Scientist: The target is a colicin immunity domain-containing protein from Streptomyces phaeochromogenes.

Target sequence: MVPSVYFVLLEIFTERRITADEFESLYLFAFKNDREFHGEQVYGILNALFADVDAYCGDDSLFGPGDLGPDALRAAGERALGSLRNLEQRDV

Starting minibinder sequence: SRKLLKALFKEAFQLMIIFAYMLVRYAGVPLEEADELVASLREDYKKGDAKSLAKKSKEFVKKVKGKIEGLEELEELAEQIEEVVEEIENQ

Colleague: Every structure and binding outcome here comes from computation, not measurement.

Scientist: Rate R42I as positive, negative or null for affinity.

Colleague: Strongly negative, most likely. Arg42, on the binder's second helix, packs against target Glu22 and forms a salt bridge with it. Isoleucine is shorter and uncharged, and the variant has no reliable docked position, which suggests that this charge pair anchors the complex. The starting design remains the parent, the design each new variant is built on and compared with.

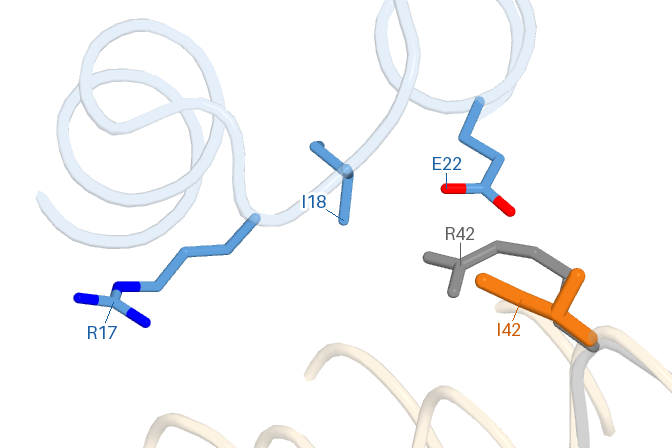
R42I laid onto the parent's pose near target Arg17, Ile18 and Glu22, with the old side chain gray, the new one orange and target residues blue. The close-ups each come from a single predicted structure, whose polar contacts are dashed; some don't hold up in repeat predictions, and the text doesn't count them.

Scientist: What is the expected affinity change for E11L+I17V?

Colleague: None to speak of. On the binder's first helix, leucine rests against target Phe29 as Glu11 does, and valine keeps Ile17's contact with target Leu26. Both nonpolar contacts seem to tolerate these swaps, but the parent stays.

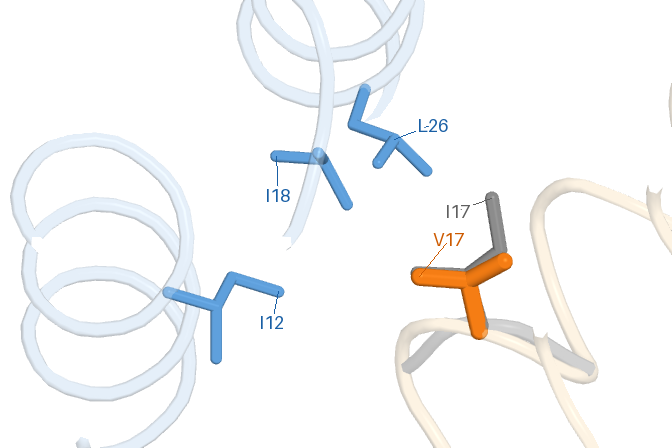
I17V beside target Ile12, Ile18 and Leu26.

Scientist: Would D35Y hurt how this binder sticks to the target?

Colleague: Yes, it's predicted to hurt badly. Asp35, on the binder's second helix, makes a salt bridge with Arg17 in a target loop. Tyrosine removes the negative charge and adds bulk, and no dependable complex emerges. This charge pair looks like another anchor.

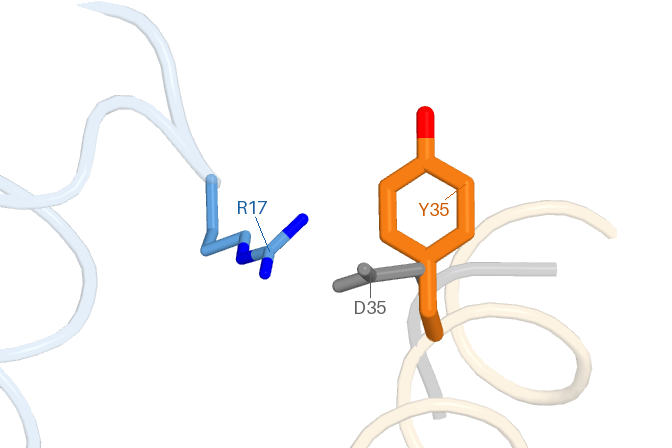
D35Y beside target Arg17.

Scientist: What's the binding verdict on D35W?

Colleague: Unfavorable: weaker predicted binding. Tryptophan does lie against target Arg17, and binder Glu73 gains a hydrogen bond to target Ser4. An aromatic face can suit arginine, but these contacts apparently don't repay the lost salt bridge.

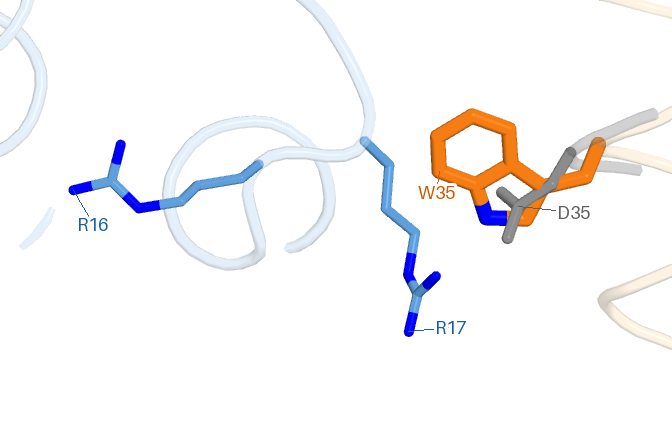
D35W beside target Arg16 and Arg17.

Scientist: How would you characterise the impact of R25K+L31I on the bound state?

Colleague: It's predicted to be stabilised, so this variant becomes the parent. On the binder's first helix, lysine keeps Arg25's salt bridge to target Glu11 but gives up its packing on target Val8. On the second helix, isoleucine touches target Arg17 as Leu31 did. Binder Met22 also shifts from target Val8 to Val5. Both substitutions conserve the chemistry and may refine the fit, though neither can be credited alone.

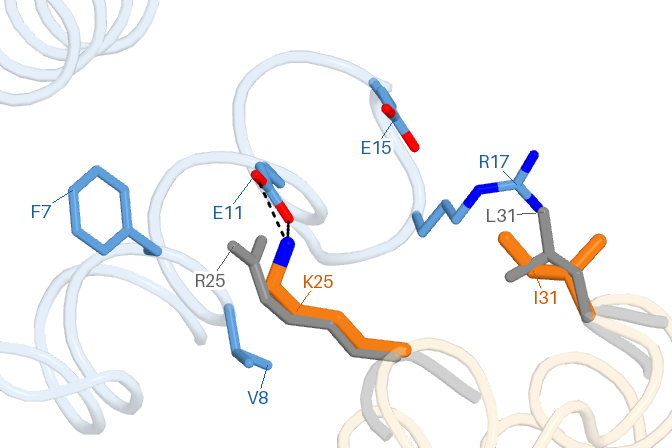
R25K+L31I with target Phe7, Val8, Glu11, Glu15 and Arg17.

Scientist: Is binding preserved, improved or reduced following D35Q+R42E?

Colleague: Greatly reduced, by prediction, with no credible binding arrangement left. Glutamine takes away the charge that pairs with target Arg17, while glutamate would put a negative charge opposite target Glu22. Undoing both salt bridges is the likely cause.

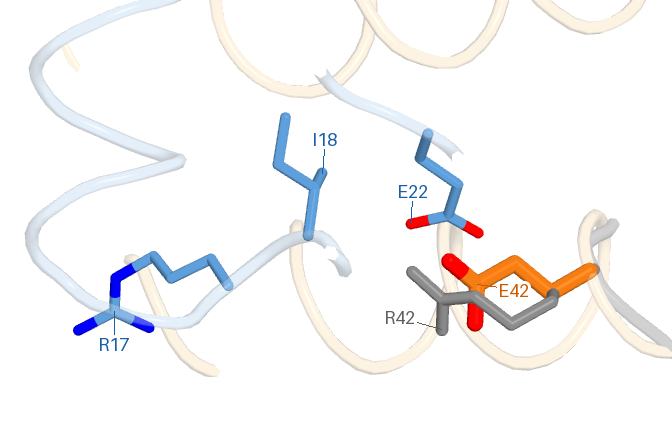
R42E laid onto the parent's pose near target Arg17, Ile18 and Glu22.

Scientist: How do you rate E11D+M22L+K25E for affinity?

Colleague: Negative, most likely. The binder's position 11 loses target Phe29, and its position 22 and Ile18 both lose target Val5. The new Glu25 touches target Val8, but sits close to target Glu11, replacing a salt bridge with like charges. Repulsion is a plausible cause, although the lost packing could contribute.

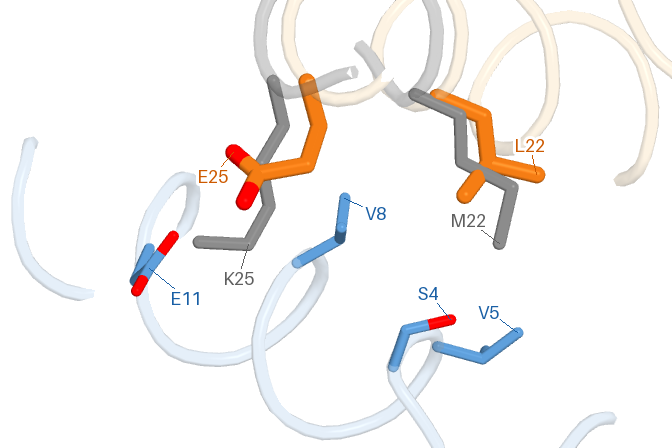
K25E+M22L with target Ser4, Val5, Val8 and Glu11.

Scientist: What affinity change is expected for L15A+Y21Q+I31F?

Colleague: A decrease. Alanine still meets target Phe29, and phenylalanine still meets target Arg17. Tyr21, on the binder's first helix, packs against target Ile12 and Arg17; glutamine keeps the Ile12 contact and hydrogen-bonds to Arg17 instead. Binder Met22 gains target Val8, and binder Glu73 reaches target Pro3 and the Ser4 backbone. Those gains may not offset the smaller surfaces at 15 and 21, or phenylalanine may fit poorly.

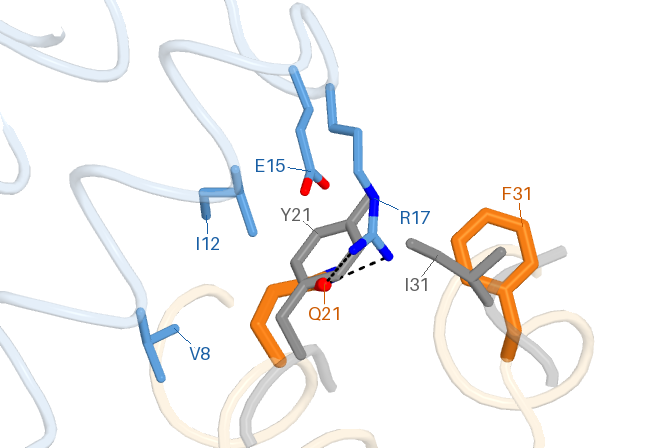
Y21Q+I31F with target Val8, Ile12, Glu15 and Arg17.

Scientist: Would K25V+R42L hurt binding?

Colleague: Yes, severely, the prediction says, and the binder's placement becomes uncertain. Two positive side chains turn nonpolar, leaving target Glu11 and Glu22 without their salt-bridge partners. Since losing binder Arg42 alone is enough to do this, the cost at position 25 can't be separated out.

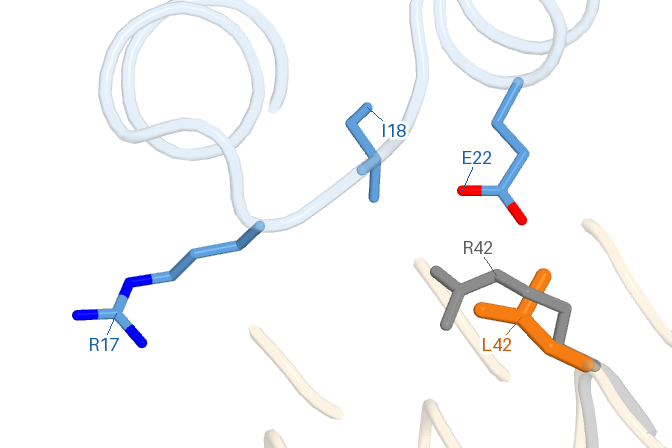
R42L laid onto the parent's pose near target Arg17, Ile18 and Glu22.

Scientist: What's the verdict on E11M+Q14L+R42W?

Colleague: Very unfavorable: much weaker predicted binding, without a trustworthy pose. In the parent, binder Glu11 touches target Phe29, and binder Gln14 touches target Leu26 and Phe29. Nonpolar replacements are chemically reasonable there, but tryptophan can't supply Arg42's charge to target Glu22. That loss could mask whatever the other substitutions do.

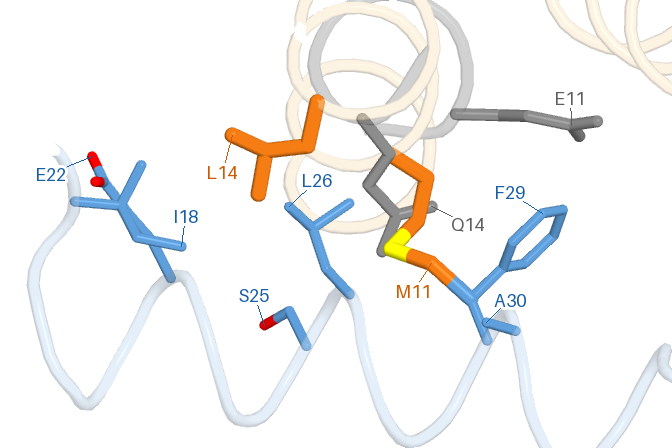
Q14L+E11M with nearby target residues, including Ser25, Leu26 and Phe29.

Scientist: How does K10D+E11R+I17S affect the bound state?

Colleague: It's heavily destabilised in the model. The binder's position 10 loses a faint contact with target Ser25, and its Met22 moves from target Val5 to Val8. Arginine still touches target Phe29 and serine still touches target Leu26, so the contacts don't account for so large a drop. A small polar serine may be a poor cover for that greasy leucine.

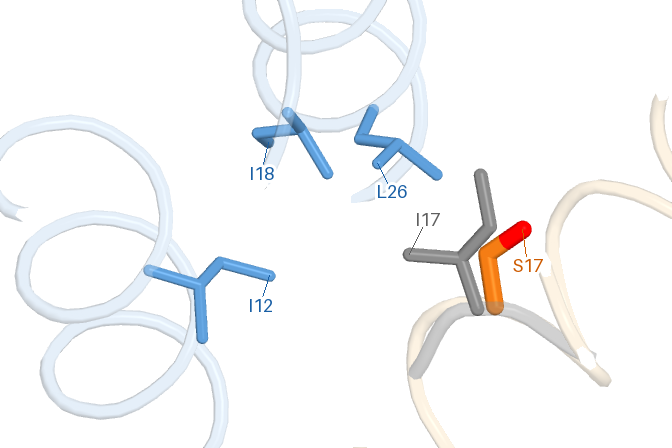
I17S beside target Ile12, Ile18 and Leu26.

Scientist: Is binding preserved, improved or reduced with F13Q+I17A?

Colleague: Reduced, as computed. Glutamine loses binder Phe13's slight contact with target Glu22, alanine only grazes target Leu26, and binder Ile18 comes away from target Phe29. Binder Met22 trades target Val5 for Val8, and binder Arg42 gains a hydrogen bond to the backbone of target Arg17. Thinner packing over the Leu26 and Phe29 patch probably outweighs that gain.

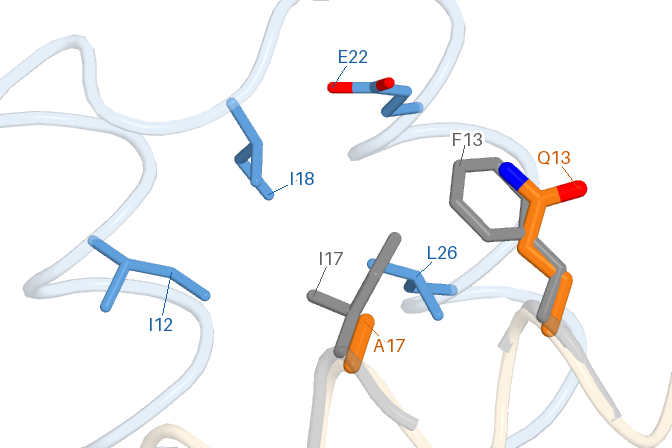
I17A+F13Q with target Ile12, Ile18, Glu22 and Leu26.

Scientist: Rate L37F for affinity.

Colleague: Positive, most likely, and it becomes the parent. Position 37, on the binder's second helix, has no lasting contact with the target before or after. Elsewhere, binder Tyr26 gains a hydrogen bond to target Ser4, and binder Met22 moves from target Val5 to Val8. The larger ring may adjust how the binder's helices pack, helping the interface indirectly.

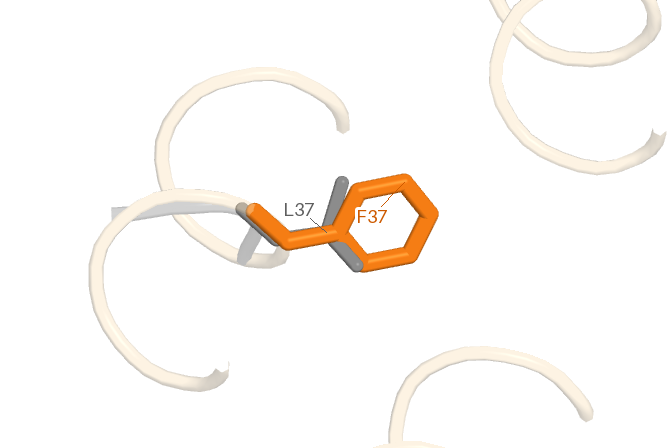
L37F, with no target residue close enough to be drawn.

Scientist: What is the expected affinity change for L15Y+I31V+E73R?

Colleague: A decrease. Tyrosine keeps the contact with target Phe29, and valine the one with target Arg17. On the binder's fourth helix, arginine loses Glu73's light touch on target Ser4. Binder Tyr26 also loses its hydrogen bond to that serine, while binder Met22 returns to target Val5 and binder Arg42 bonds to the target's Arg17 backbone. A looser hold around Ser4 may contribute, but no single substitution can be blamed.

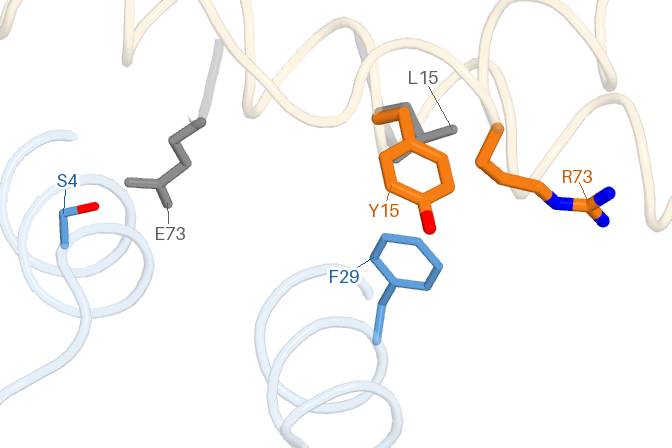
L15Y+E73R with target Ser4 and Phe29.

Scientist: Would F13W hurt how the binder sticks?

Colleague: Yes, it's predicted to hurt. Tryptophan packs against target Glu22, which binder Phe13 only brushes, and binder Arg42 gains the backbone bond to target Arg17. However, the bond from binder Tyr26 to target Ser4 disappears. The bulkier ring may nudge the first helix, so extra contact in one place could cost fit in another.

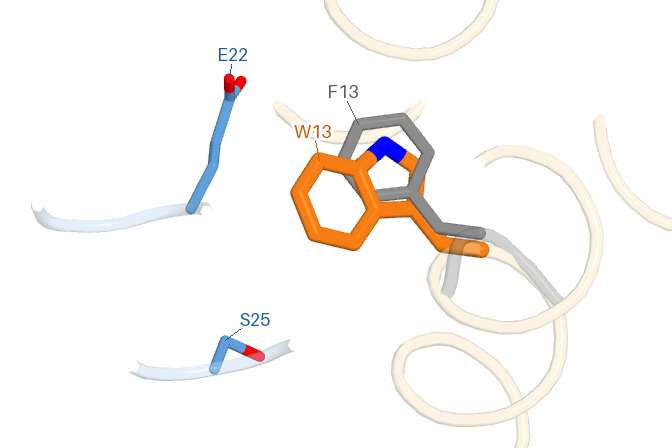
F13W beside target Glu22 and Ser25.

Scientist: What's the binding verdict on S57A?

Colleague: Strongly unfavorable: far weaker predicted binding. Neither serine nor alanine at this site on the binder's third helix holds any contact with the target. Binder Tyr26 again loses its bond to target Ser4, binder Met22 slips to target Val5, and binder Arg42 bonds to the target's Arg17 backbone. Similar shifts accompany smaller losses, so they don't explain this one. The serine hydroxyl might support the binder's own fold.

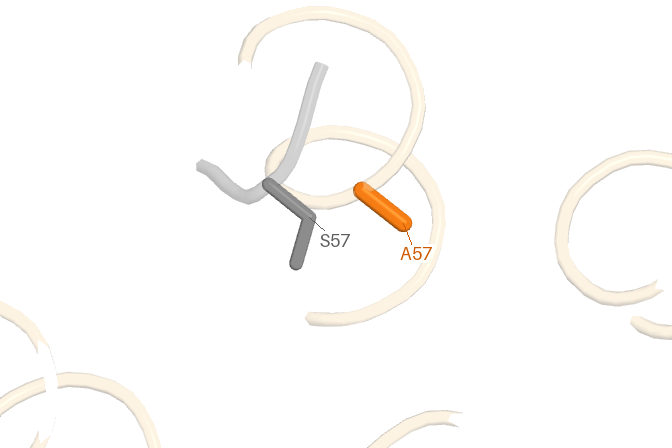
S57A, with no target residue close enough to be drawn.

Scientist: How would you characterise the impact of E11D+Q14L+P30G on the bound state?

Colleague: It's modelled as stabilised, and this becomes the parent. Leucine gives up binder Gln14's hydrogen bonds to target Ser25 and packs across target Ser25, Leu26 and Phe29. The shorter Asp11 only skims Phe29, and position 30, in a binder loop, stays clear of the target. Leucine plausibly suits this largely nonpolar patch, and glycine may relax the loop, but the gain belongs to the set. E11D and Q14L both appear in earlier losing variants, so accompanying substitutions evidently matter.

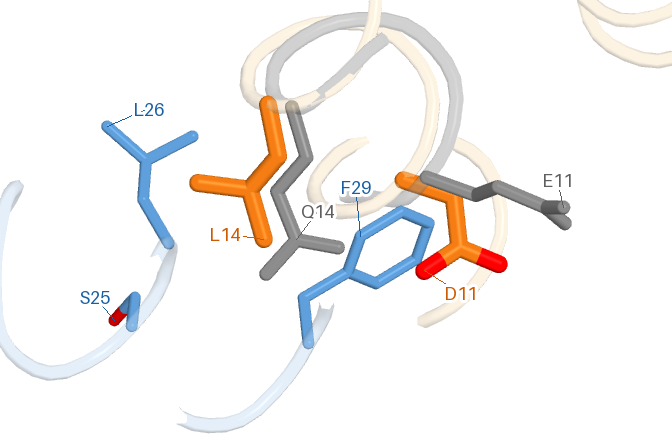
Q14L+E11D with target Ser25, Leu26 and Phe29.

Scientist: Is binding preserved, improved or reduced following L15F+I17M+E73Q?

Colleague: Sharply reduced, by prediction. Phenylalanine keeps the contact with target Phe29, and glutamine makes a hydrogen bond to target Ser4. Methionine, though, leaves target Leu26 and reaches toward target Ile18 and Glu22. Losing a compact, branched side chain against Leu26 may be the cost, though it isn't tested alone.

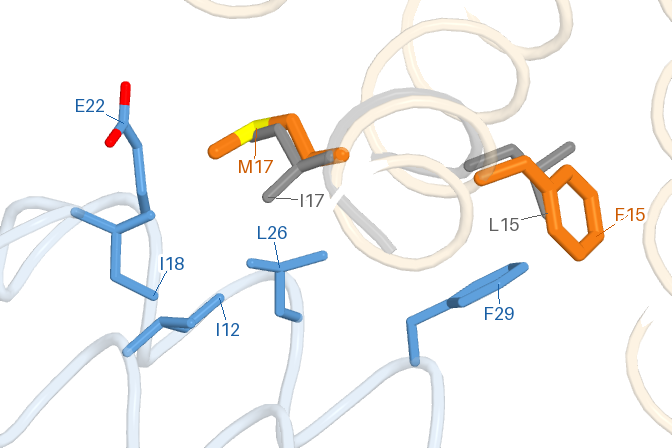
I17M+L15F with target Ile12, Ile18, Glu22, Leu26 and Phe29.

Scientist: Rate F13I+M22W+R42F as positive, negative or null.

Colleague: Strongly negative, most likely, and no convincing complex forms. Isoleucine replaces a ring at the edge of target Glu22, tryptophan may crowd the spot where binder Met22 meets target Val8, and phenylalanine removes the salt bridge to Glu22. That last change could be enough, as every variant lacking binder Arg42 loses its pose.

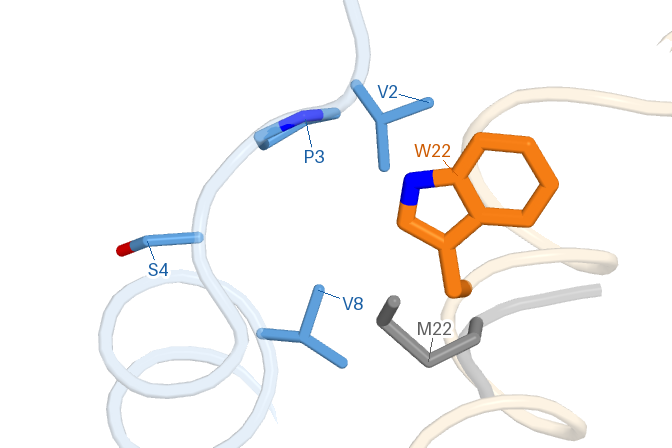
M22W beside target Val2, Pro3, Ser4 and Val8.

Scientist: Which design comes out best overall?

Colleague: The one carrying E11D+Q14L+R25K+P30G+L31I+L37F. It has a confidently modelled interface and is predicted to bind far better than the start.

Its sequence is: SRKLLKALFKDAFLLMIIFAYMLVKYAGVGIEEADEFVASLREDYKKGDAKSLAKKSKEFVKKVKGKIEGLEELEELAEQIEEVVEEIENQ

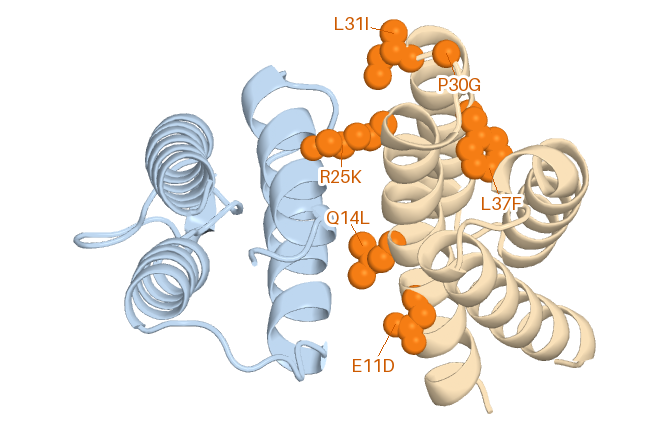
The final complex, with the target pale blue, the binder pale orange and the side chains that differ from the start shown as orange spheres.

Scientist: So what does this target want from a binder?

Colleague: The predictions favor nonpolar packing held in place by complementary charges. The firmest evidence is for binder Arg42 opposite target Glu22 and binder Asp35 opposite target Arg17, since single substitutions at either are costly. A positive residue at 25, lysine in the best design, suits target Glu11, though it is only ever changed alongside other positions.

On the first helix, binder Leu14, Leu15, Ile17 and Ile18 cover the target's Leu26 and Phe29 patch, with a branched nonpolar side chain apparently preferred at 17. Binder Tyr21 lies against target Ile12 and Arg17, and binder Ile31 also meets that arginine. Binder Met22 and Tyr26 cover target Val8 and Ser4. Away from the target, the predictions favor phenylalanine at 37 and keeping serine at 57.

They argue against trading the salt bridges for hydrophobic bulk, facing the target's glutamates with negative charges, or enlarging binder Phe13 to tryptophan. Less certainly, they also disfavor alanine, serine or methionine at binder position 17.